# Shaping a minibinder against a DinB family protein

The target is a bacterial protein of the DinB family. Its binding site combines a greasy stretch of helices and loops, a short exposed strand with basic residues nearby, and a cluster of histidines.

Target sequence: MASVQRVGLDRLASQCKAIGQEVEQAFATMGLRALNTQPGPGRWSVAQCLDHLVVTDRGYLELGHRLARGETVHGFMGRLPLLPALFGGMLLASLTPTPARKYKAPASWQPSADELPVEIVPRFLEQQHHVLNMIHAAGRLDAERIIVSSPAAHWMCYSWADALRILVAHQRRHLNQALAVKAGLPGST

The starting design is a mostly helical minibinder of 93 residues: STKAEAKELIESLVDLMFNGSSEEDEKLFEKLYNEFLKLLKTLSPEDKEEVFEFFEYAFHQYMVNHFDDDDDDDDDDDITLFDYIILYDEDKQ

In silico complex, binder last:
């Protein structure tokens, strides 16, 4: 928690762009079967990793639009001193490549769909363009001081800058998962 | 001890995060949080770090108790804390 590095928005935009380029380079030419091959029962395919990111990031894009309109998007916990920074730090620490604490996935952590169309790749890339624009727009806001609440959990709050850091770190985690899945496919080596 | 009191306050605060819904719960949360901040201010940097580690532990443990999963030492699949929170919120619905 205390050792988490908080990158600036310029660096974050570069990371976001790099993620989009990696997804295009790695997955854009994969056929339907390869995109949807799971490495084992309950293990996620490339397509399922991308779909998860599309679904998750949508809520943050909606928050970004509300902030661009000047709306307040947090509850009472976002007003409490230190608490947004504690939540942001806790989540960022958990998203590093080698987190100090590992969380065992519960049995209900399963992919939501068996198969997705090849269009999941361009869908992710189009949404990634919107994410990049959102990060650029945050440069015109006081993103380190603006507080947001998670769409999923009203009590979970952090700065808008931390929300964007979490979003990009979360993308990297699942992209690395998807790359490992691709690397393990028959005939990929 | 002050560290032990801070940890007890964390347990109450975490419970209110997951279960509190009323204006009375919000007022209680704010009261306990202010008490927690006062205690935190008196702790050494080392004790603060231990208290923050306990916060993450208590937070996660609350969600673990909800899922009531079997202990399987062979399970390689990790979940990020961020995804765990999303999953918890979806399942609580």
């Amino acid at each position: 928690m205390a050792s988490v590095q908080r990158v600036g928005l310029d660096r974050l935009a570069s990371q976001c762009k790099a993620i989009g380029q990696e997804v295009e380079q790695a997955f854009a030419t994969m056929g339907l079967r390869a995109l949807n091959t799971q490495p084992g029962p309950g293990r996620w395919s490339v397509a399922q990793c991308l779909d998860h990111l599309v679904v998750t990031d949508r809520g943050y894009l909606e928050l970004g639009h509300r902030l661009a309109r000047g709306e307040t998007v947090h509850g009472f916990m976002g007003r409490l001193p230190l608490l947004p920074a504690l939540f942001g730090g806790m989540l960022l620490a958990s998203l590093t490549p080698t987190p100090a604490r590992k969380y065992k996935a519960p049995a209900s952590w399963q992919p939501s769909a068996d198969e997705l169309p090849v269009e999941i790749v361009p869908r992710f890339l189009e949404q990634q363009h919107h994410v990049l624009n959102m990060i650029h727009a945050a440069g015109r806001l006081d993103a380190e001081r603006i507080i947001v609440s998670s769409p999923a959990a009203h009590w979970m709050c952090y700065s808008w800058a931390d929300a964007l850091r979490i979003l990009v770190a979360h993308q990297r985690r699942h992209l690395n998962q998807a790359l490992a899945v691709k690397a393990g496919l028959p005939g990929s080596t | 001890s002050t560290k032990a009191e801070a940890k007890e306050l964390i347990e109450s605060l975490v419970d209110l995060m997951f279960n509190g819904s009323s204006e009375e719960d919000e007022k209680l949360f704010e009261k306990l949080y202010n008490e927690f901040l006062k205690l935190l201010k008196t702790l050494s940097p080392e004790d603060k770090e231990e208290v923050f580690e306990f916060f993450e532990y208590a937070f996660h443990q609350y969600m673990v108790n909800h899922f009531d999963d079997d202990d399987d030492d062979d399970d390689d699949d990790d979940i990020t804390l961020f995804d765990y929170i999303i999953l918890y919120d979806e399942d609580k619905q």

Every structure and binding outcome here is a prediction drawn from computer models of the complex, and none has been measured. Each variant is compared with the parent sequence, meaning the best design so far.

## Helices 3 and 4

Would we expect the E49Q and I85K variant to bind less well than the parent sequence? Yes, weaker binding is predicted, with a different pose. Position 49 has no lasting contact before or after. In helix 4, I85 rests against target M156, a contact the lysine gives up. A charge beside that greasy side chain is the likelier problem, though the swaps are not separated.

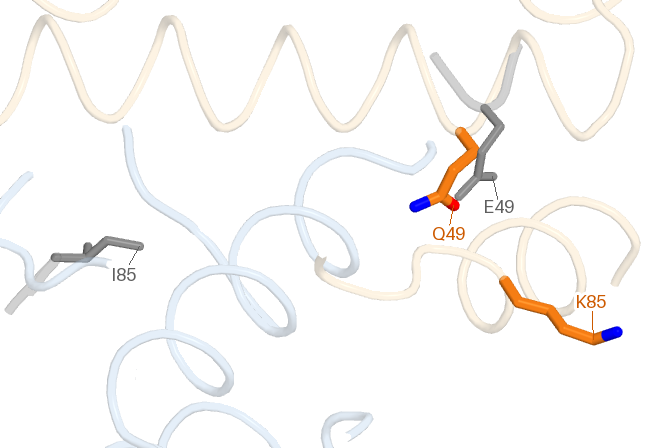
E49Q and I85K, with the old binder overlaid on the new pose, old side chains in gray and new in orange; target residues, blue elsewhere, are too distant to appear. The close-ups each come from a single predicted structure, whose polar contacts are dashed; only those that persist from model to model count as bonds in the text.

Can we make E49D without worrying about losing binding? Yes, predicted binding holds steady. The shorter acid in helix 3 only grazes target M1, and binder D77 loses a salt bridge to target R43 at no evident cost. A tie leaves the parent sequence unchanged.

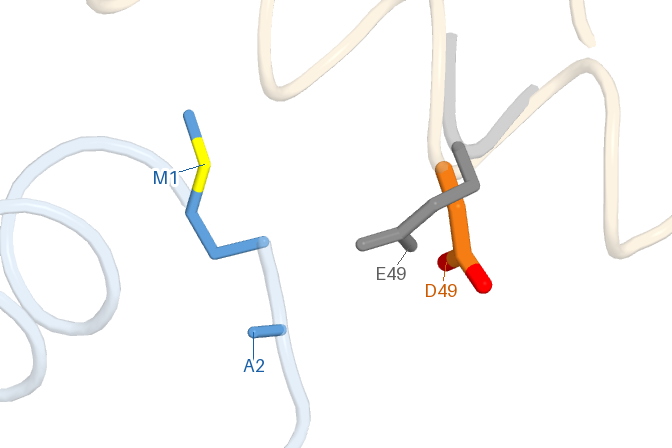
E49D beside target M1 and A2.

Is I85A with D89L a gain, a loss or a wash? A predicted wash. Alanine no longer reaches target M156, but position 89 trades its contact with target A152 for A153, W155 and M156. The new leucine may make up for the nonpolar surface removed one helical turn away.

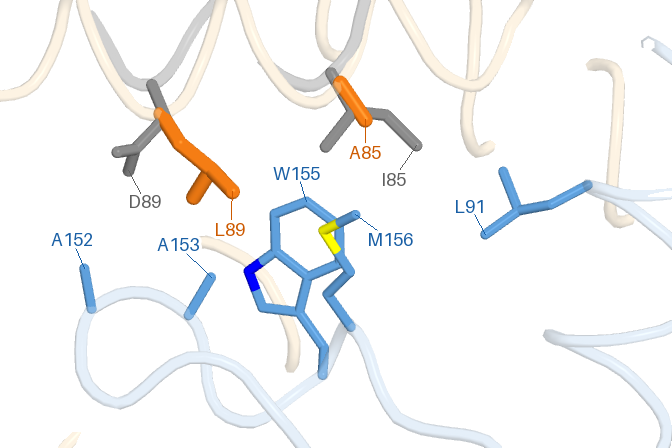
I85A and D89L with target L91, A152, A153, W155 and M156.

Is the F59R and L81I variant predicted to strengthen or weaken binding? To weaken it greatly. F59 lies against target F87, M90 and W155, of which arginine keeps only M90. At position 81, isoleucine keeps target Y103 but exchanges M90 and L91 for S94. Binder E56 also loses its hydrogen bond to target Y103. A charge in an oily patch, a differently branched side chain, or both could be responsible.

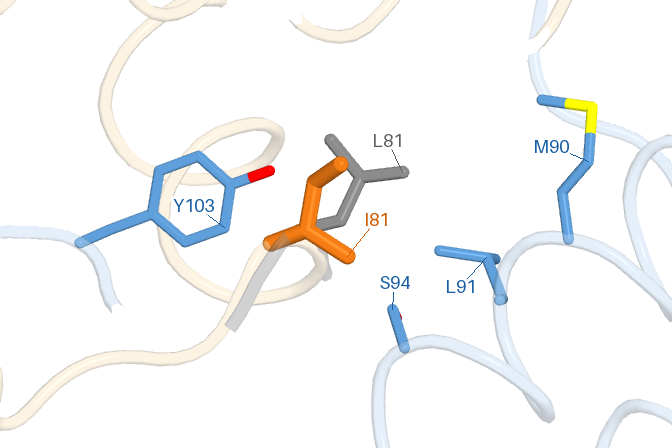
L81I among target M90, L91, S94 and Y103.

## Aromatic side chains on the binding face

If Y33K were made, would binding suffer? Yes, predicted binding falls sharply. This helix 2 tyrosine lies against target L80, P81 and L83 and hydrogen bonds to the backbone of the latter two. The lysine variant cannot be placed reliably on the target, so its contacts are unknown. A flexible, charged chain is probably a poor substitute for a flat ring tipped with a hydroxyl.

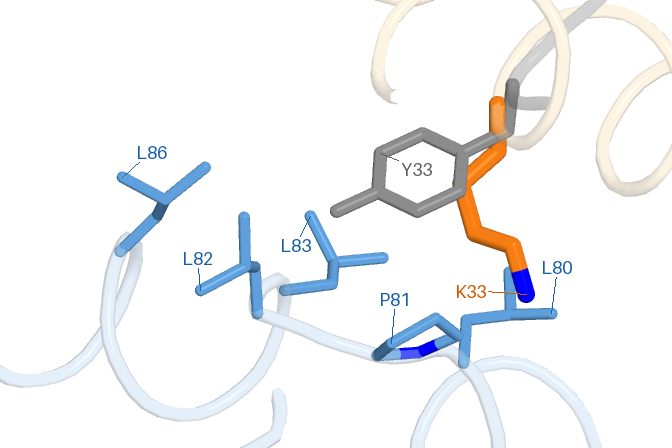
Y33K overlaid on the parent's pose, near target L80, P81, L82, L83 and L86.

Should we anticipate weaker binding from F59I? No, better binding is predicted. Isoleucine keeps target M90 and W155 while letting go of F87. Elsewhere, binder D91 gains a hydrogen bond to target S108, and binder F55 loses touch with target M90. The contacts do not clearly explain the gain, although a compact nonpolar side chain may simply fit more comfortably. F59I joins the parent sequence.

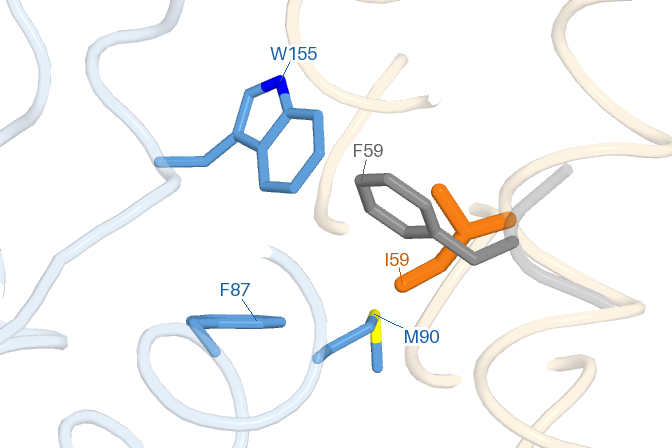
F59I with target F87, M90 and W155.

Can we order F82E and expect to keep binding? Yes, the prediction stays about level. F82 in helix 4 touches target T56, Y60, L91, I166 and H170. Glutamate retains only Y60 but adds a hydrogen bond to it, while the backbone of binder L81 gains one to target S94. These polar contacts may offset the missing ring. The parent sequence keeps F82.

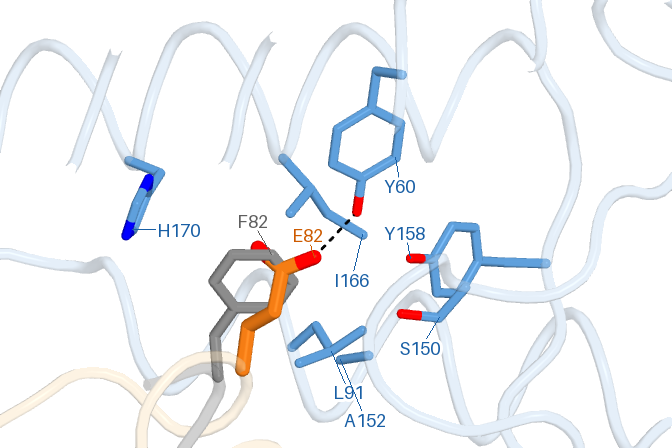
F82E with nearby target residues including Y60, L91, I166 and H170.

## Along helix 2

A quick check on E26Q: gain, loss or wash? The models give a wash. Acid and amide both lean on target F76, which suggests that this contact does not depend on a negative charge.

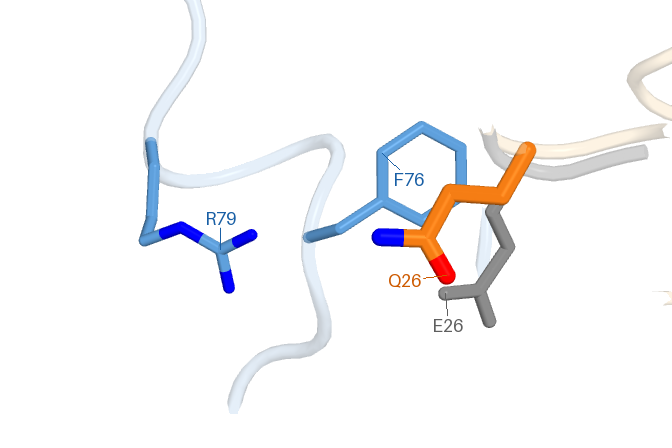
E26Q beside target F76 and R79.

Does F29H strengthen or weaken predicted binding? It weakens it. Phenylalanine spans target F76, M77, L80 and L83, whereas histidine loses both leucines. The smaller, more polar ring seems less able to cover this greasy surface, so being aromatic is apparently not enough.

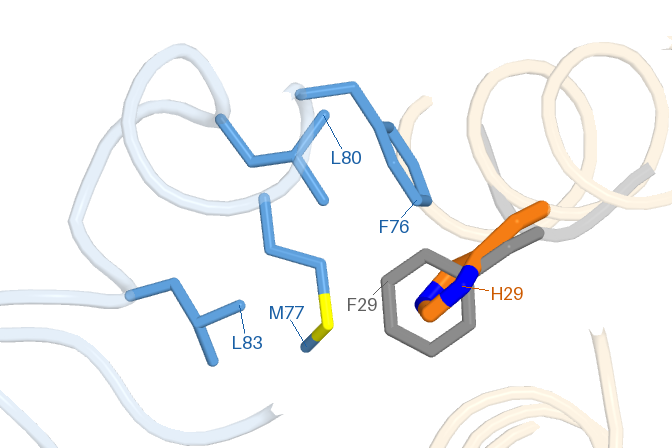
F29H against target F76, M77, L80 and L83.

## The strand and the surrounding helices

Would binding suffer with I79M? No, it is predicted to hold steady. I79, in the binder's strand, pairs its backbone with target Y103 and nestles among Y103, A105, P106 and W109. Methionine keeps all but the Y103 interactions. Binder D77 loses its backbone bond to target A105 but gains a salt bridge to target K102, so the changes may balance. The swap is not kept.

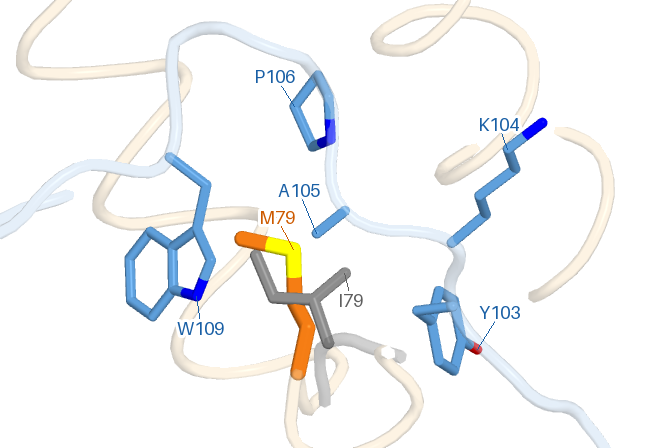
I79M alongside target Y103, K104, A105, P106 and W109.

Would we expect E26S with F82K to bind less well than the parent sequence? Yes, much weaker binding is predicted. Serine still touches target F76. Lysine keeps target L91 and I166 and adds L95, but leaves T56, Y60 and H170. The pose shifts, and binder E56 and H60 lose contacts with target Y103. A positive charge may suit this pocket poorly, although a contribution from E26S cannot be excluded.

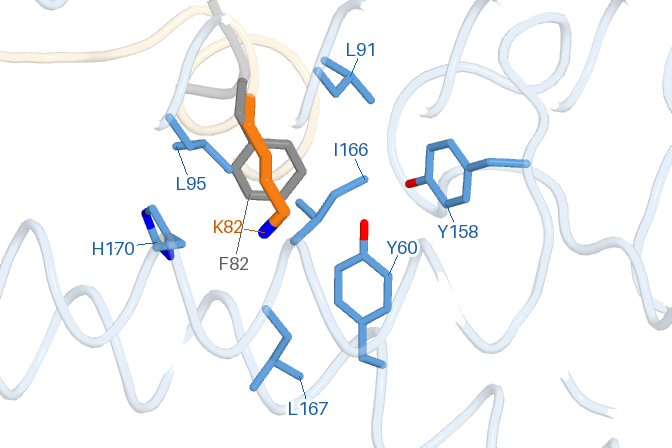
F82K with target residues including Y60, L91, L95, I166 and H170.

Can we combine F82D and L87F without losing binding? No, predicted binding drops steeply. Aspartate abandons the contacts of F82 for target L95 and a salt bridge with R173. The larger ring at position 87 keeps target W109 but trades P106 and S108 for T56. The pose shifts, and binder D77 loses its backbone pairing with target A105. Since glutamate is tolerated at 82, negative charge alone is an unlikely cause; aspartate's shorter reach or the added bulk at 87 may matter more.

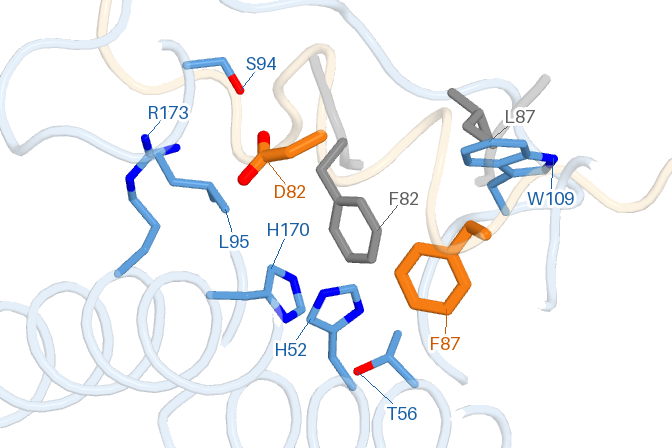
F82D and L87F with target residues including T56, L95, W109 and R173.

Does F52W with L81Y come out as a gain, a loss or a wash? A predicted loss. Tryptophan keeps target L86 and exchanges M1 for L82, while tyrosine retains target M90, L91 and Y103 and adds S94. Elsewhere, however, binder Y33, E56 and D77 lose hydrogen bonds to target L83, Y103 and A105, respectively. One or both larger rings may nudge the wider interface out of alignment.

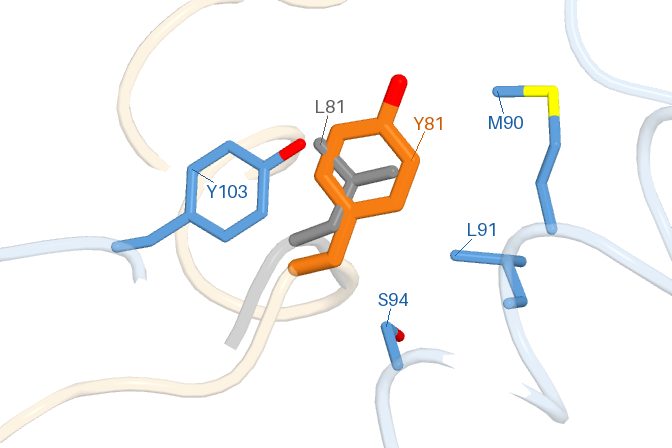
L81Y among target M90, L91, S94 and Y103.

Is E49F predicted to strengthen or weaken binding? Neither, as it stays about the same. Phenylalanine settles against target M1, which glutamate only brushes, and binder E53 gains a salt bridge to target R101. Contact with a chain end, often a mobile region, may be worth little.

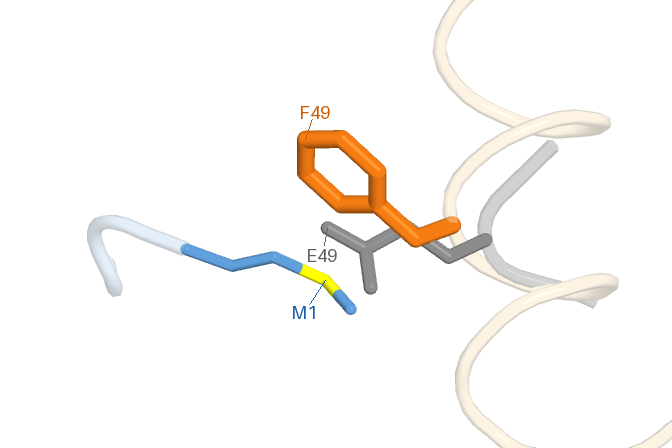
E49F next to target M1.

## The acidic stretch at the strand

If D76Y and D77V were made together, would binding suffer? No, it is predicted to improve. Position 76 gives up a salt bridge to target R43 and lays its new ring along K104, A105 and P106. Valine at 77 preserves the backbone hydrogen bond to target A105 and adds packing against A105 and A107. Both residues are generally good strand formers and offer more nonpolar surface than aspartate, which could explain the gain, though neither is tested alone. Both swaps enter the parent sequence.

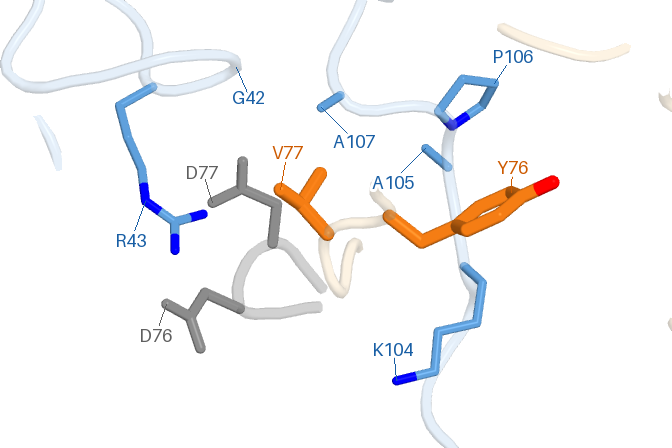
D76Y and D77V with target G42, R43 and K104 through A107.

Should we anticipate weaker binding from E26D with D78E? No, comparable binding is predicted. The shorter acid at 26 still meets target F76. The longer one at 78 stays against target K102 and replaces a salt bridge to K104 with bridges to K102 and R173. This basic neighborhood seems to accommodate either acid, and neither swap is kept.

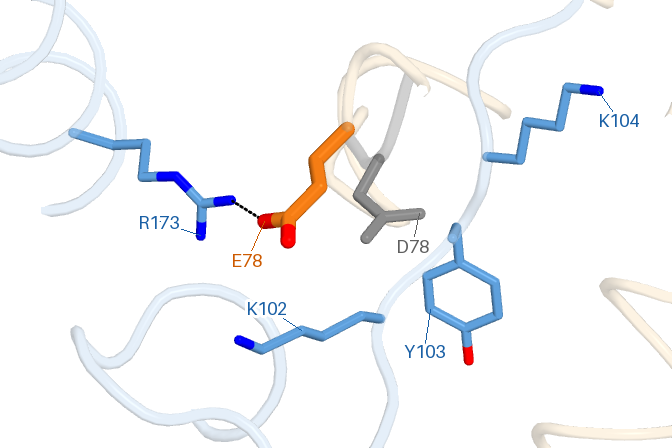
D78E near target K102, Y103, K104 and R173.

## What this target wants from a binder

The best design overall carries F59I, D76Y and D77V. It has a confidently modeled interface and is predicted to bind better than the start.

Final sequence: STKAEAKELIESLVDLMFNGSSEEDEKLFEKLYNEFLKLLKTLSPEDKEEVFEFFEYAIHQYMVNHFDDDDDDDDYVDITLFDYIILYDEDKQ

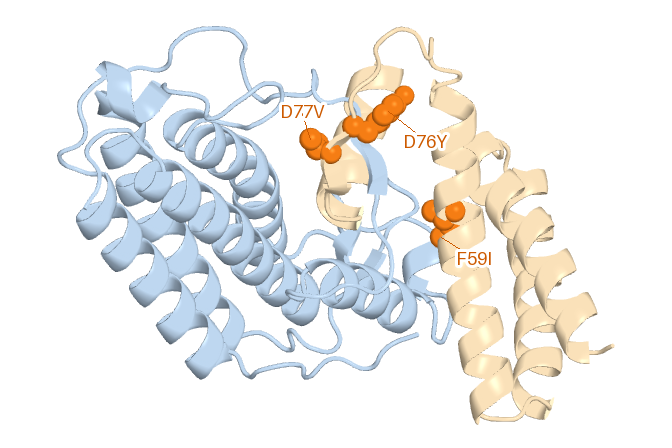
The whole final complex, with the target in pale blue, the binder in pale orange and the side chains changed by F59I, D76Y and D77V as orange spheres.

The predictions favor nonpolar cover for the target's greasy face. On binder helix 2, that means F29 against target F76, M77, L80 and L83, and Y33 supplying both a ring and hydrogen bonds to the target's backbone. On helix 3, isoleucine is preferred over phenylalanine at 59, facing target M90 and W155.

Along the binder's strand, the models favor backbone pairing with target Y103 and A105, with Y76 and V77 together in place of aspartates. Position 78 appears to accept either acid, and 79 takes isoleucine or methionine.

In helix 4, the best design keeps L81, F82 and L87, with I85 covering target M156. Glutamate is a tolerated alternative at 82. Binder D83 hydrogen bonds to target H52, H170 and H174, but no variant tests its importance. Binder positions 26 and 49 show no predicted benefit from the swaps tried.

The predictions argue most directly against histidine at 29 and lysine at 33. They also caution against positive charges at 59, 82 or 85, aspartate at 82, isoleucine at 81, and bulkier rings at 52, 81 or 87, although each of those appears only in a paired swap and may not be individually to blame.